Side-chain swaps in a nanobody against a Streptomyces DUF4097 protein

The target was a DUF4097 family beta strand repeat-containing protein from Streptomyces.

Target sequence: MPTIRLIEAFVTLPAGSSLAVVTTSADTTVYGDLARLSVHSVSGDVTAQTVRVLETDTTSGDIAAETVTGELAARSVSGDVQVFSYQGDTANATTVSGDISLSATAQATGFITANSVSGDVHVTGAGHLTPRVHSVSGYALAH

Starting nanobody, numbered sequentially along the chain: EVQLVESGGGLVQAGGSLRLSCVASGINIGLYNMAWYRQPPGNERDWVATIWKGKLYYADSVKGRFTVSRDNAKNTLYLQMNSLEPEDTATYYCWDQNNDIWGQGTLVTVSS

Computed backbone of the complex, before any changes:
Amino acid sequence: MPTIRLIEAFVTLPAGSSLAVVTTSADTTVYGDLARLSVHSVSGDVTAQTVRVLETDTTSGDIAAETVTGELAARSVSGDVQVFSYQGDTANATTVSGDISLSATAQATGFITANSVSGDVHVTGAGHLTPRVHSVSGYALAH
Amino acid sequence: EVQLVESGGGLVQAGGSLRLSCVASGINIGLYNMAWYRQPPGNERDWVATIWKGKLYYADSVKGRFTVSRDNAKNTLYLQMNSLEPEDTATYYCWDQNNDIWGQGTLVTVSS
Repeated sequence: MPTIRLIEAFVTLPAGSSLAVVTTSADTTVYGDLARLSVHSVSGDVTAQTVRVLETDTTSGDIAAETVTGELAARSVSGDVQVFSYQGDTANATTVSGDISLSATAQATGFITANSVSGDVHVTGAGHLTPRVHSVSGYALAH
Repeated sequence: EVQLVESGGGLVQAGGSLRLSCVASGINIGLYNMAWYRQPPGNERDWVATIWKGKLYYADSVKGRFTVSRDNAKNTLYLQMNSLEPEDTATYYCWDQNNDIWGQGTLVTVSS
């Protein structure tokens, strides 16, 4: 069996750039502000600071973003989805068994849709909106 | 009834340290999903740090300076704040994300 070396990639981009990443197990960590971040991974986690458009698709990797200012489209089978300061105008988060937590700010507008089959779904800070949250066998709460 | 009571706030000079405590009743804090948020004077509430299913997350503005931890025997969540800056001045709240319960807050003032 050949020996596999661990590889770390460091990429420096101008503020406001767009980035697309495809991994299997490698984590993606983004510092600074991006206009768009698109990540496809199997088990690698995604951690981002401030992104206007966040598009992610994982199987078991967790997704966490500090701030989303425009659009969130996040999908996972068993990974969790967390946005700690959602300020966007369109959010769609879908899991099978992963949990979803979106903490909206007063600047959030438009529509928030969050669905799971068996994960828990919490959308908070959205009292000025009408979020659509659902879980077939988990708990779903919107405030 | 779930209750969260923060303490440990006060006036501190820039560069100083404080440790905030959040004592919980009616829940077992050792189960996941606790957070610290802060509200600077005249501004919206900002996220500071989260414990989610054993993972630790920090806002970029506090990373490396603040540490969240908990003591399950005392049912208490902590926020250790080092290298404080005037921009850290805020009322700090702990949050039980599962029940959507907030404490009443503790004021931290950092003077230059």

All structures and outcomes here were predicted by computation, and none was measured in an experiment.

Candidate 1. Y57N/A59V changed two CDR2 residues: Tyr57, which lay against target Ala64 and Phe84, and Ala59, which grazed target Glu66. The variant's predicted affinity, compared with that of the starting template, was far lower. No reliable pose emerged. Losing the aromatic ring was a plausible cause, though the swaps were not separated.

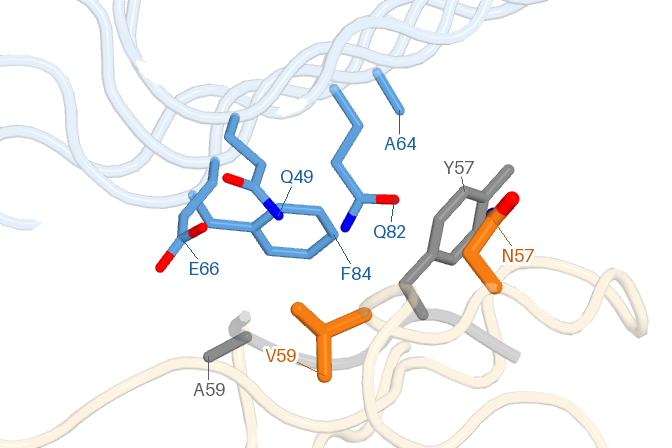
Y57N/A59V near target Ala64, Glu66 and Phe84, with old side chains gray, new ones orange and target residues blue. Throughout, dashed lines are the polar contacts of just the one model drawn; some don't hold up in repeat predictions, and the text doesn't count them.

Candidate 2. K55F replaced a CDR2 lysine that formed salt bridges with target Asp45 and Asp62. The complex was predicted to form more readily, and this became the template. Phe55 made no lasting contact, but the pose shifted. Binder Trp52 gained packing with target Ala64 and Phe84 and a hydrogen bond to Gln82, while binder Tyr37 and Glu44 lost hydrogen bonds to the target backbone. The benefit probably came from this reseating.

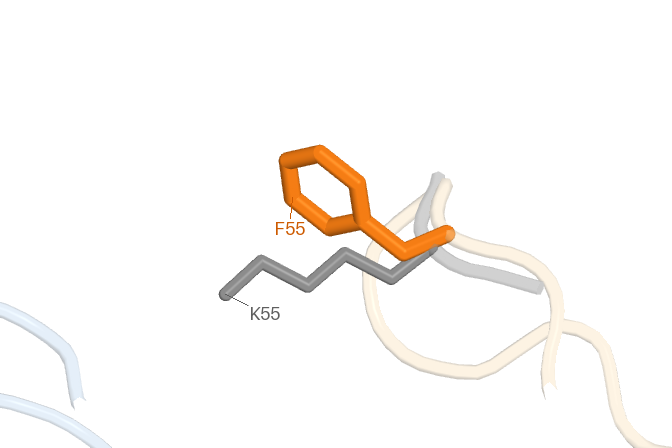
K55F, with the old binder laid onto the new pose and no target residue close enough to draw.

Candidate 3. Q97I/N98D altered CDR3, where Gln97 hydrogen-bonded to target Gln82 and Asn98 had no stable contact. With both engineered in, the binder was modelled as a far looser partner. Its placement became uncertain. Isoleucine cannot make the glutamine's hydrogen bond, which may have mattered, but neither swap was tested alone.

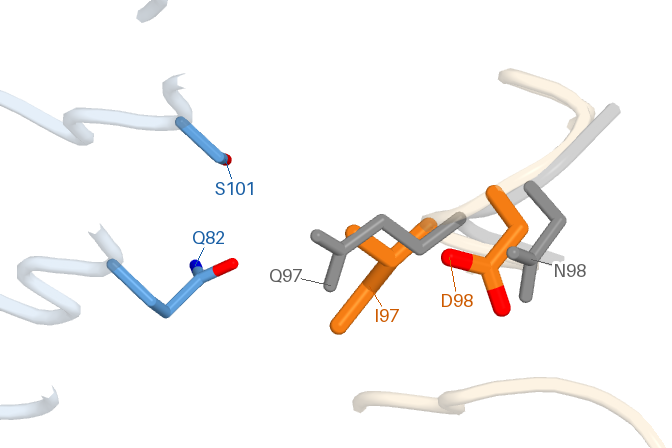
Q97I/N98D beside target Gln82 and Ser101.

Candidate 4. Y57S removed the CDR2 ring that rested on target Ala64, Glu66 and Phe84. Predicted binding went down sharply. No dependable pose remained, suggesting that a small polar side chain could not cover this largely nonpolar patch.

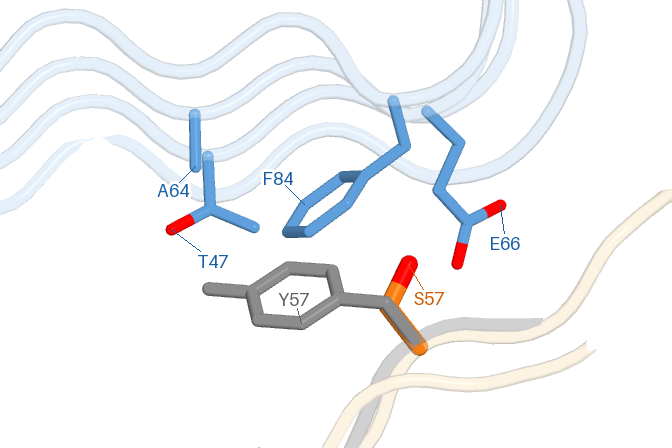
Y57S laid onto the template's pose, near target Ala64, Glu66 and Phe84.

Candidate 5. K53R/Y57K changed CDR2 Lys53, salt-bridged to target Asp62 and Asp80, along with Tyr57 on the Ala64/Phe84 patch. Computed affinity turned out far lower. The complex could not be modelled with confidence. Arginine preserved the positive charge, so suspicion fell mainly on the lost ring.

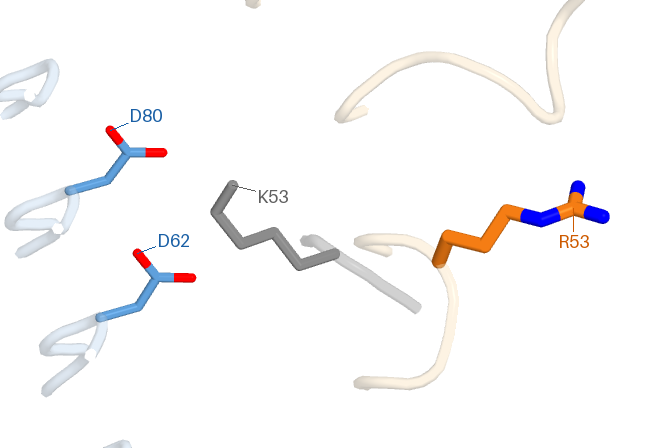
K53R laid onto the template's pose, beside target Asp62 and Asp80.

Candidate 6. T50E/D100Y replaced CDR2 Thr50, which touched target Phe84, and CDR3 Asp100, which touched target His122. Predicted affinity fell far below the template's. The binder found no convincing position. Burying a carboxylate against a phenyl ring would be costly, although the bulky new tyrosine could also have contributed.

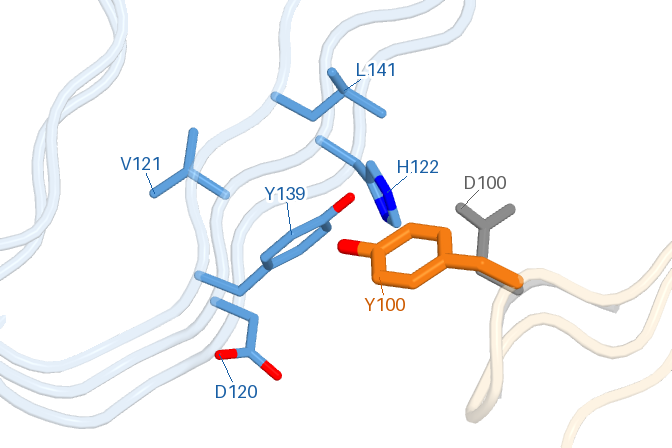
D100Y laid onto the template's pose, near target Asp120, His122 and Tyr139.

Candidate 7. Y57K alone exchanged the ring on target Ala64, Glu66 and Phe84 for a flexible cation. The complex was expected to form much less readily. No trustworthy pose appeared, so nearby target Glu66 apparently offered no adequate compensation. This swap was enough to account for candidate 5, leaving the effect of K53R unknown.

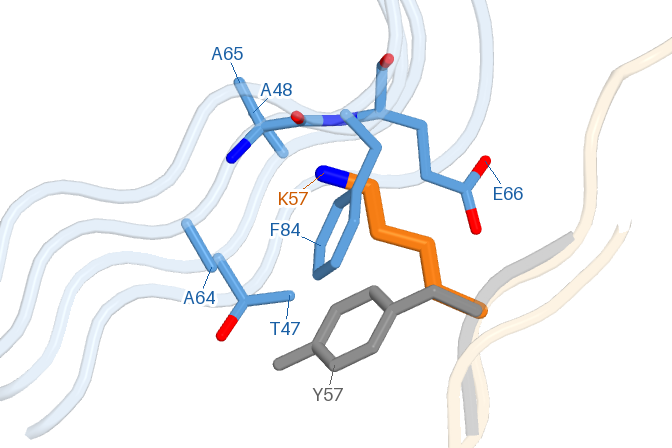
Y57K laid onto the template's pose, near target Ala64, Glu66 and Phe84.

Candidate 8. W52Y shrank the CDR2 tryptophan that spanned target Asp62, Ala64, Asp80, Gln82 and Phe84 and hydrogen-bonded to Gln82. The model made this binder a looser partner. Tyr52 still packed against target Ala64, Gln82 and Phe84, but lost both aspartates and the hydrogen bond. The indole's breadth and its NH donor probably both helped.

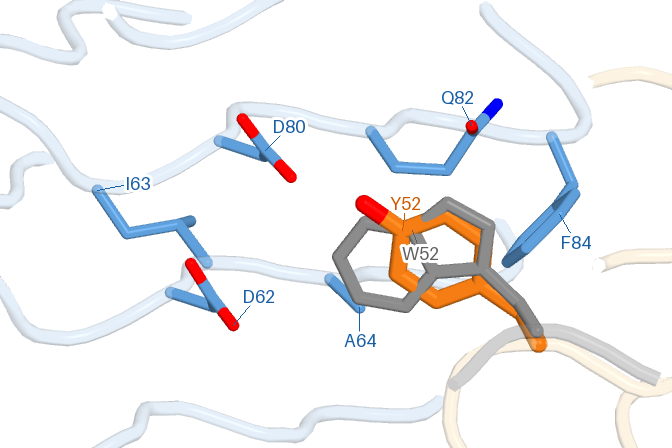
W52Y among target Asp62, Ala64, Asp80, Gln82 and Phe84.

Candidate 9. W52Y/L56R paired that same replacement of the broadly contacting tryptophan with a swap at CDR2 Leu56, which only brushed target Glu66. Predicted binding dropped steeply. No reliable pose was left. Since W52Y alone had cost less, arginine seemed to add harm in this background, for reasons the contacts did not reveal.

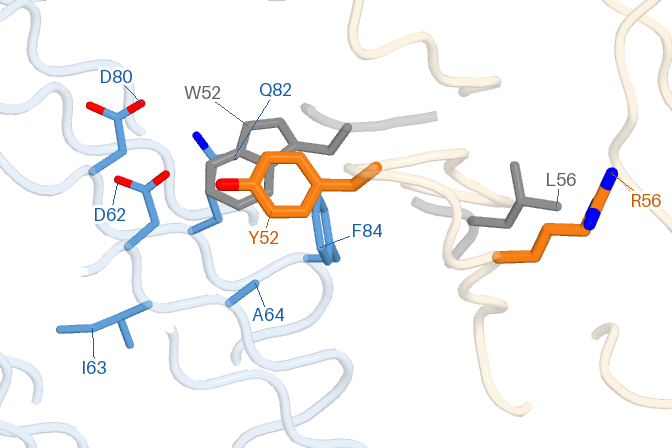
W52Y/L56R, with target Asp62, Ala64, Asp80, Gln82 and Phe84.

Candidate 10. Y57R put arginine in place of the tyrosine lying on target Ala64, Glu66 and Phe84. Modelled affinity came out far lower. The binder's position was again unresolved. Even a flat guanidinium group was evidently a poor substitute for an aromatic ring here.

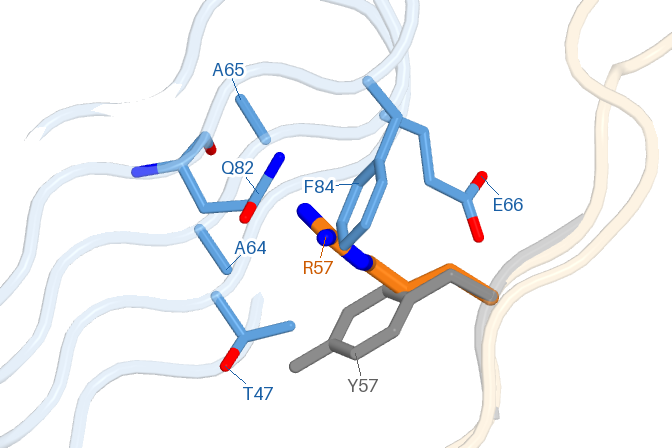
Y57R laid onto the template's pose, near target Ala64, Glu66 and Phe84.

Candidate 11. K53I/Y58F changed CDR2 Lys53, paired with target Asp62 and Asp80, and Tyr58, whose backbone hydrogen-bonded to target Glu66. Relative to the template, predicted affinity was far lower. No credible complex resulted. Phenylalanine keeps the same backbone, so the lost salt bridges were the likelier cause, though this was not isolated.

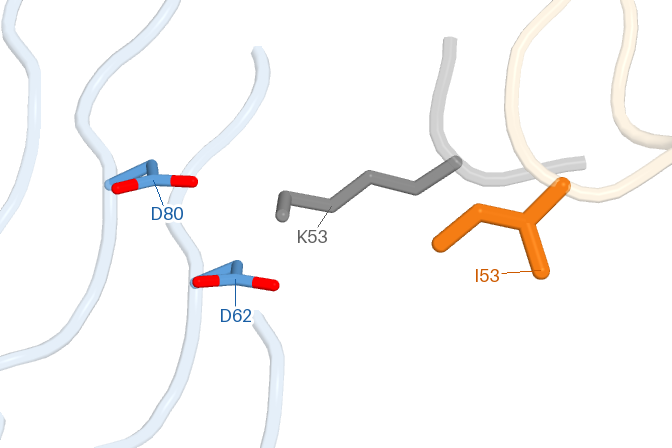
K53I laid onto the template's pose, beside target Asp62 and Asp80.

Candidate 12. Y58H changed only the CDR2 tyrosine whose backbone bonded to target Glu66. The complex was predicted to form less readily. His58 merely grazed that glutamate, and binder Trp47 lost its contact with it too. The tyrosine side chain may have helped hold this stretch of the binder in place.

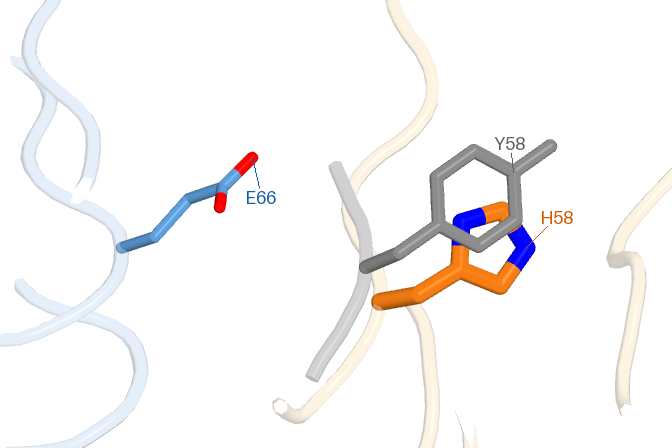
Y58H beside target Glu66.

Candidate 13. N28D/N98D turned asparagines in CDR1 and CDR3 into aspartates; neither had held a steady target contact. The binder was computed to be a tighter partner and became the template. Both aspartates also stayed free of the target, while framework Asp60 gained a hydrogen bond to target Thr50. The contacts did not explain the gain well or assign it to either swap. N98D's presence here did point toward Q97I as the problem in candidate 3.

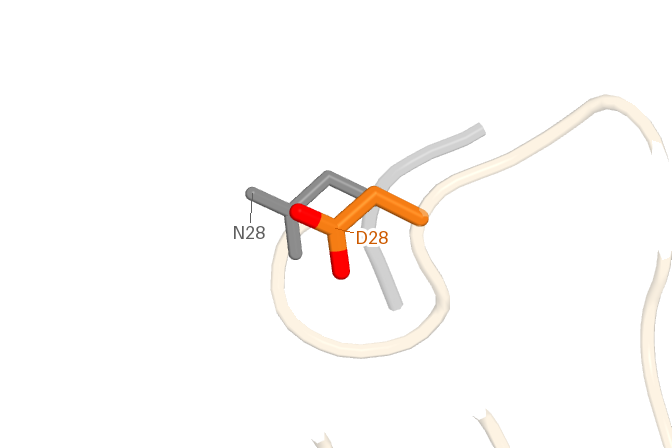
N28D, with no target residue close enough to draw.

Candidate 14. D100H replaced a CDR3 aspartate that by now had no persistent target contact. Predicted binding stayed about level, and the template was kept. His100 hydrogen-bonded to target Asp120 and packed against Tyr139. However, binder Trp47 and Tyr58 lost target Glu66, binder Tyr57 lost target Ala64, and binder Asp98 came near the like-charged target Asp99. Gains and losses seemed to cancel.

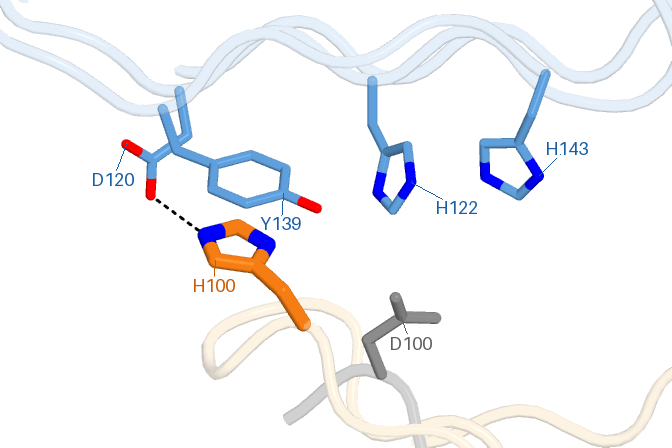
D100H near target Asp120, His122 and Tyr139.

Candidate 15. Y57W enlarged the ring covering target Ala64, Glu66 and Phe84. Expected affinity turned out lower. Trp57 kept those contacts and added target Thr47, and binder Glu44 and Asp100 gained hydrogen bonds. Yet binder Trp52 lost target Asp62 and Asp80, and binder Tyr37 lost its bond to target Ser103. An aromatic ring apparently preserved docking, but the larger one disturbed other contacts.

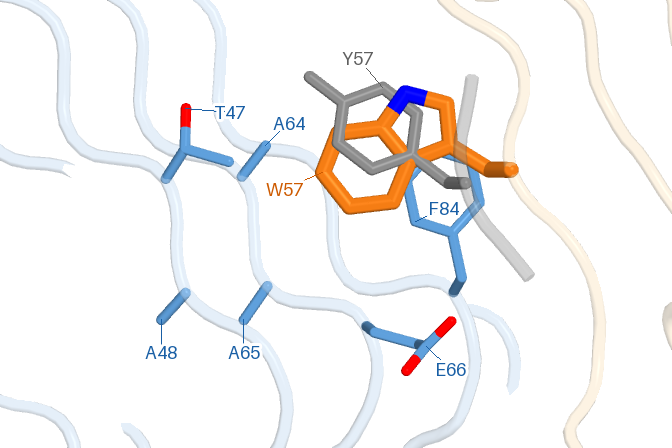
Y57W against target Thr47, Ala64, Glu66 and Phe84.

Candidate 16. T50S trimmed a methyl group from the CDR2 threonine touching target Phe84. Predicted affinity was higher than the template's, and the swap was kept. Ser50 still touched that ring, binder Tyr37 gained packing with target Ser103, and binder Gln97 added a hydrogen bond to target Ser101. The smaller side chain may have let the surfaces settle closer.

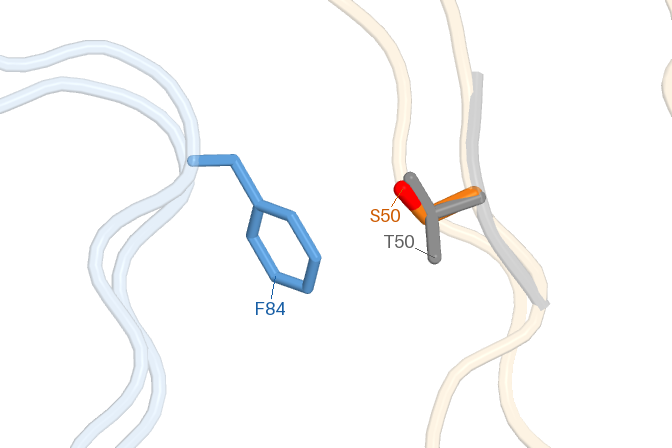
T50S beside target Phe84.

The best design was candidate 16, carrying N28D/T50S/K55F/N98D. Its predicted binding was far better than the starting nanobody's, with moderate confidence in the modelled interface.

Final sequence: EVQLVESGGGLVQAGGSLRLSCVASGIDIGLYNMAWYRQPPGNERDWVASIWKGFLYYADSVKGRFTVSRDNAKNTLYLQMNSLEPEDTATYYCWDQDNDIWGQGTLVTVSS

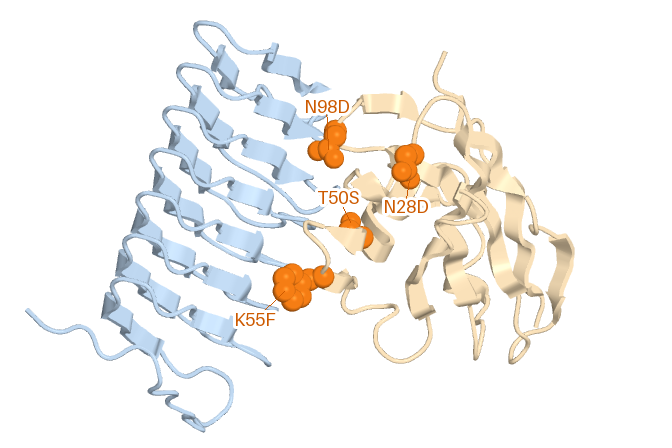
The final complex, with the target pale blue, the binder pale orange and side chains that differ from the start as orange spheres.

The predictions favored aromatic cover of the target's strand surface around Ala64 and Phe84. Binder Tyr57 and Trp52 did this better than any replacement tried, with framework Trp47 also on target Phe84 and a small, neutral Ser50 alongside. Around that core, the favored design paired binder Lys53 with target Asp62 and Asp80, Gln97 with target Gln82 and Ser101, and Tyr37 with target Ser103. Target Glu66 was held by the backbone of binder Tyr58 and a salt bridge from framework Lys63.

The predictions argued most clearly against small polar or positively charged residues at binder position 57, and less strongly against tryptophan there, tyrosine at 52 or histidine at 58. Nonpolar residues at 53 or 97, glutamate at 50 and arginine at 56 were also suspect, though only on evidence from paired swaps. Extra contacts were no guarantee of progress: the models preferred giving up Lys55's salt bridges for a better-seated Trp52, and did not reward new contacts that came at the expense of the aromatic core.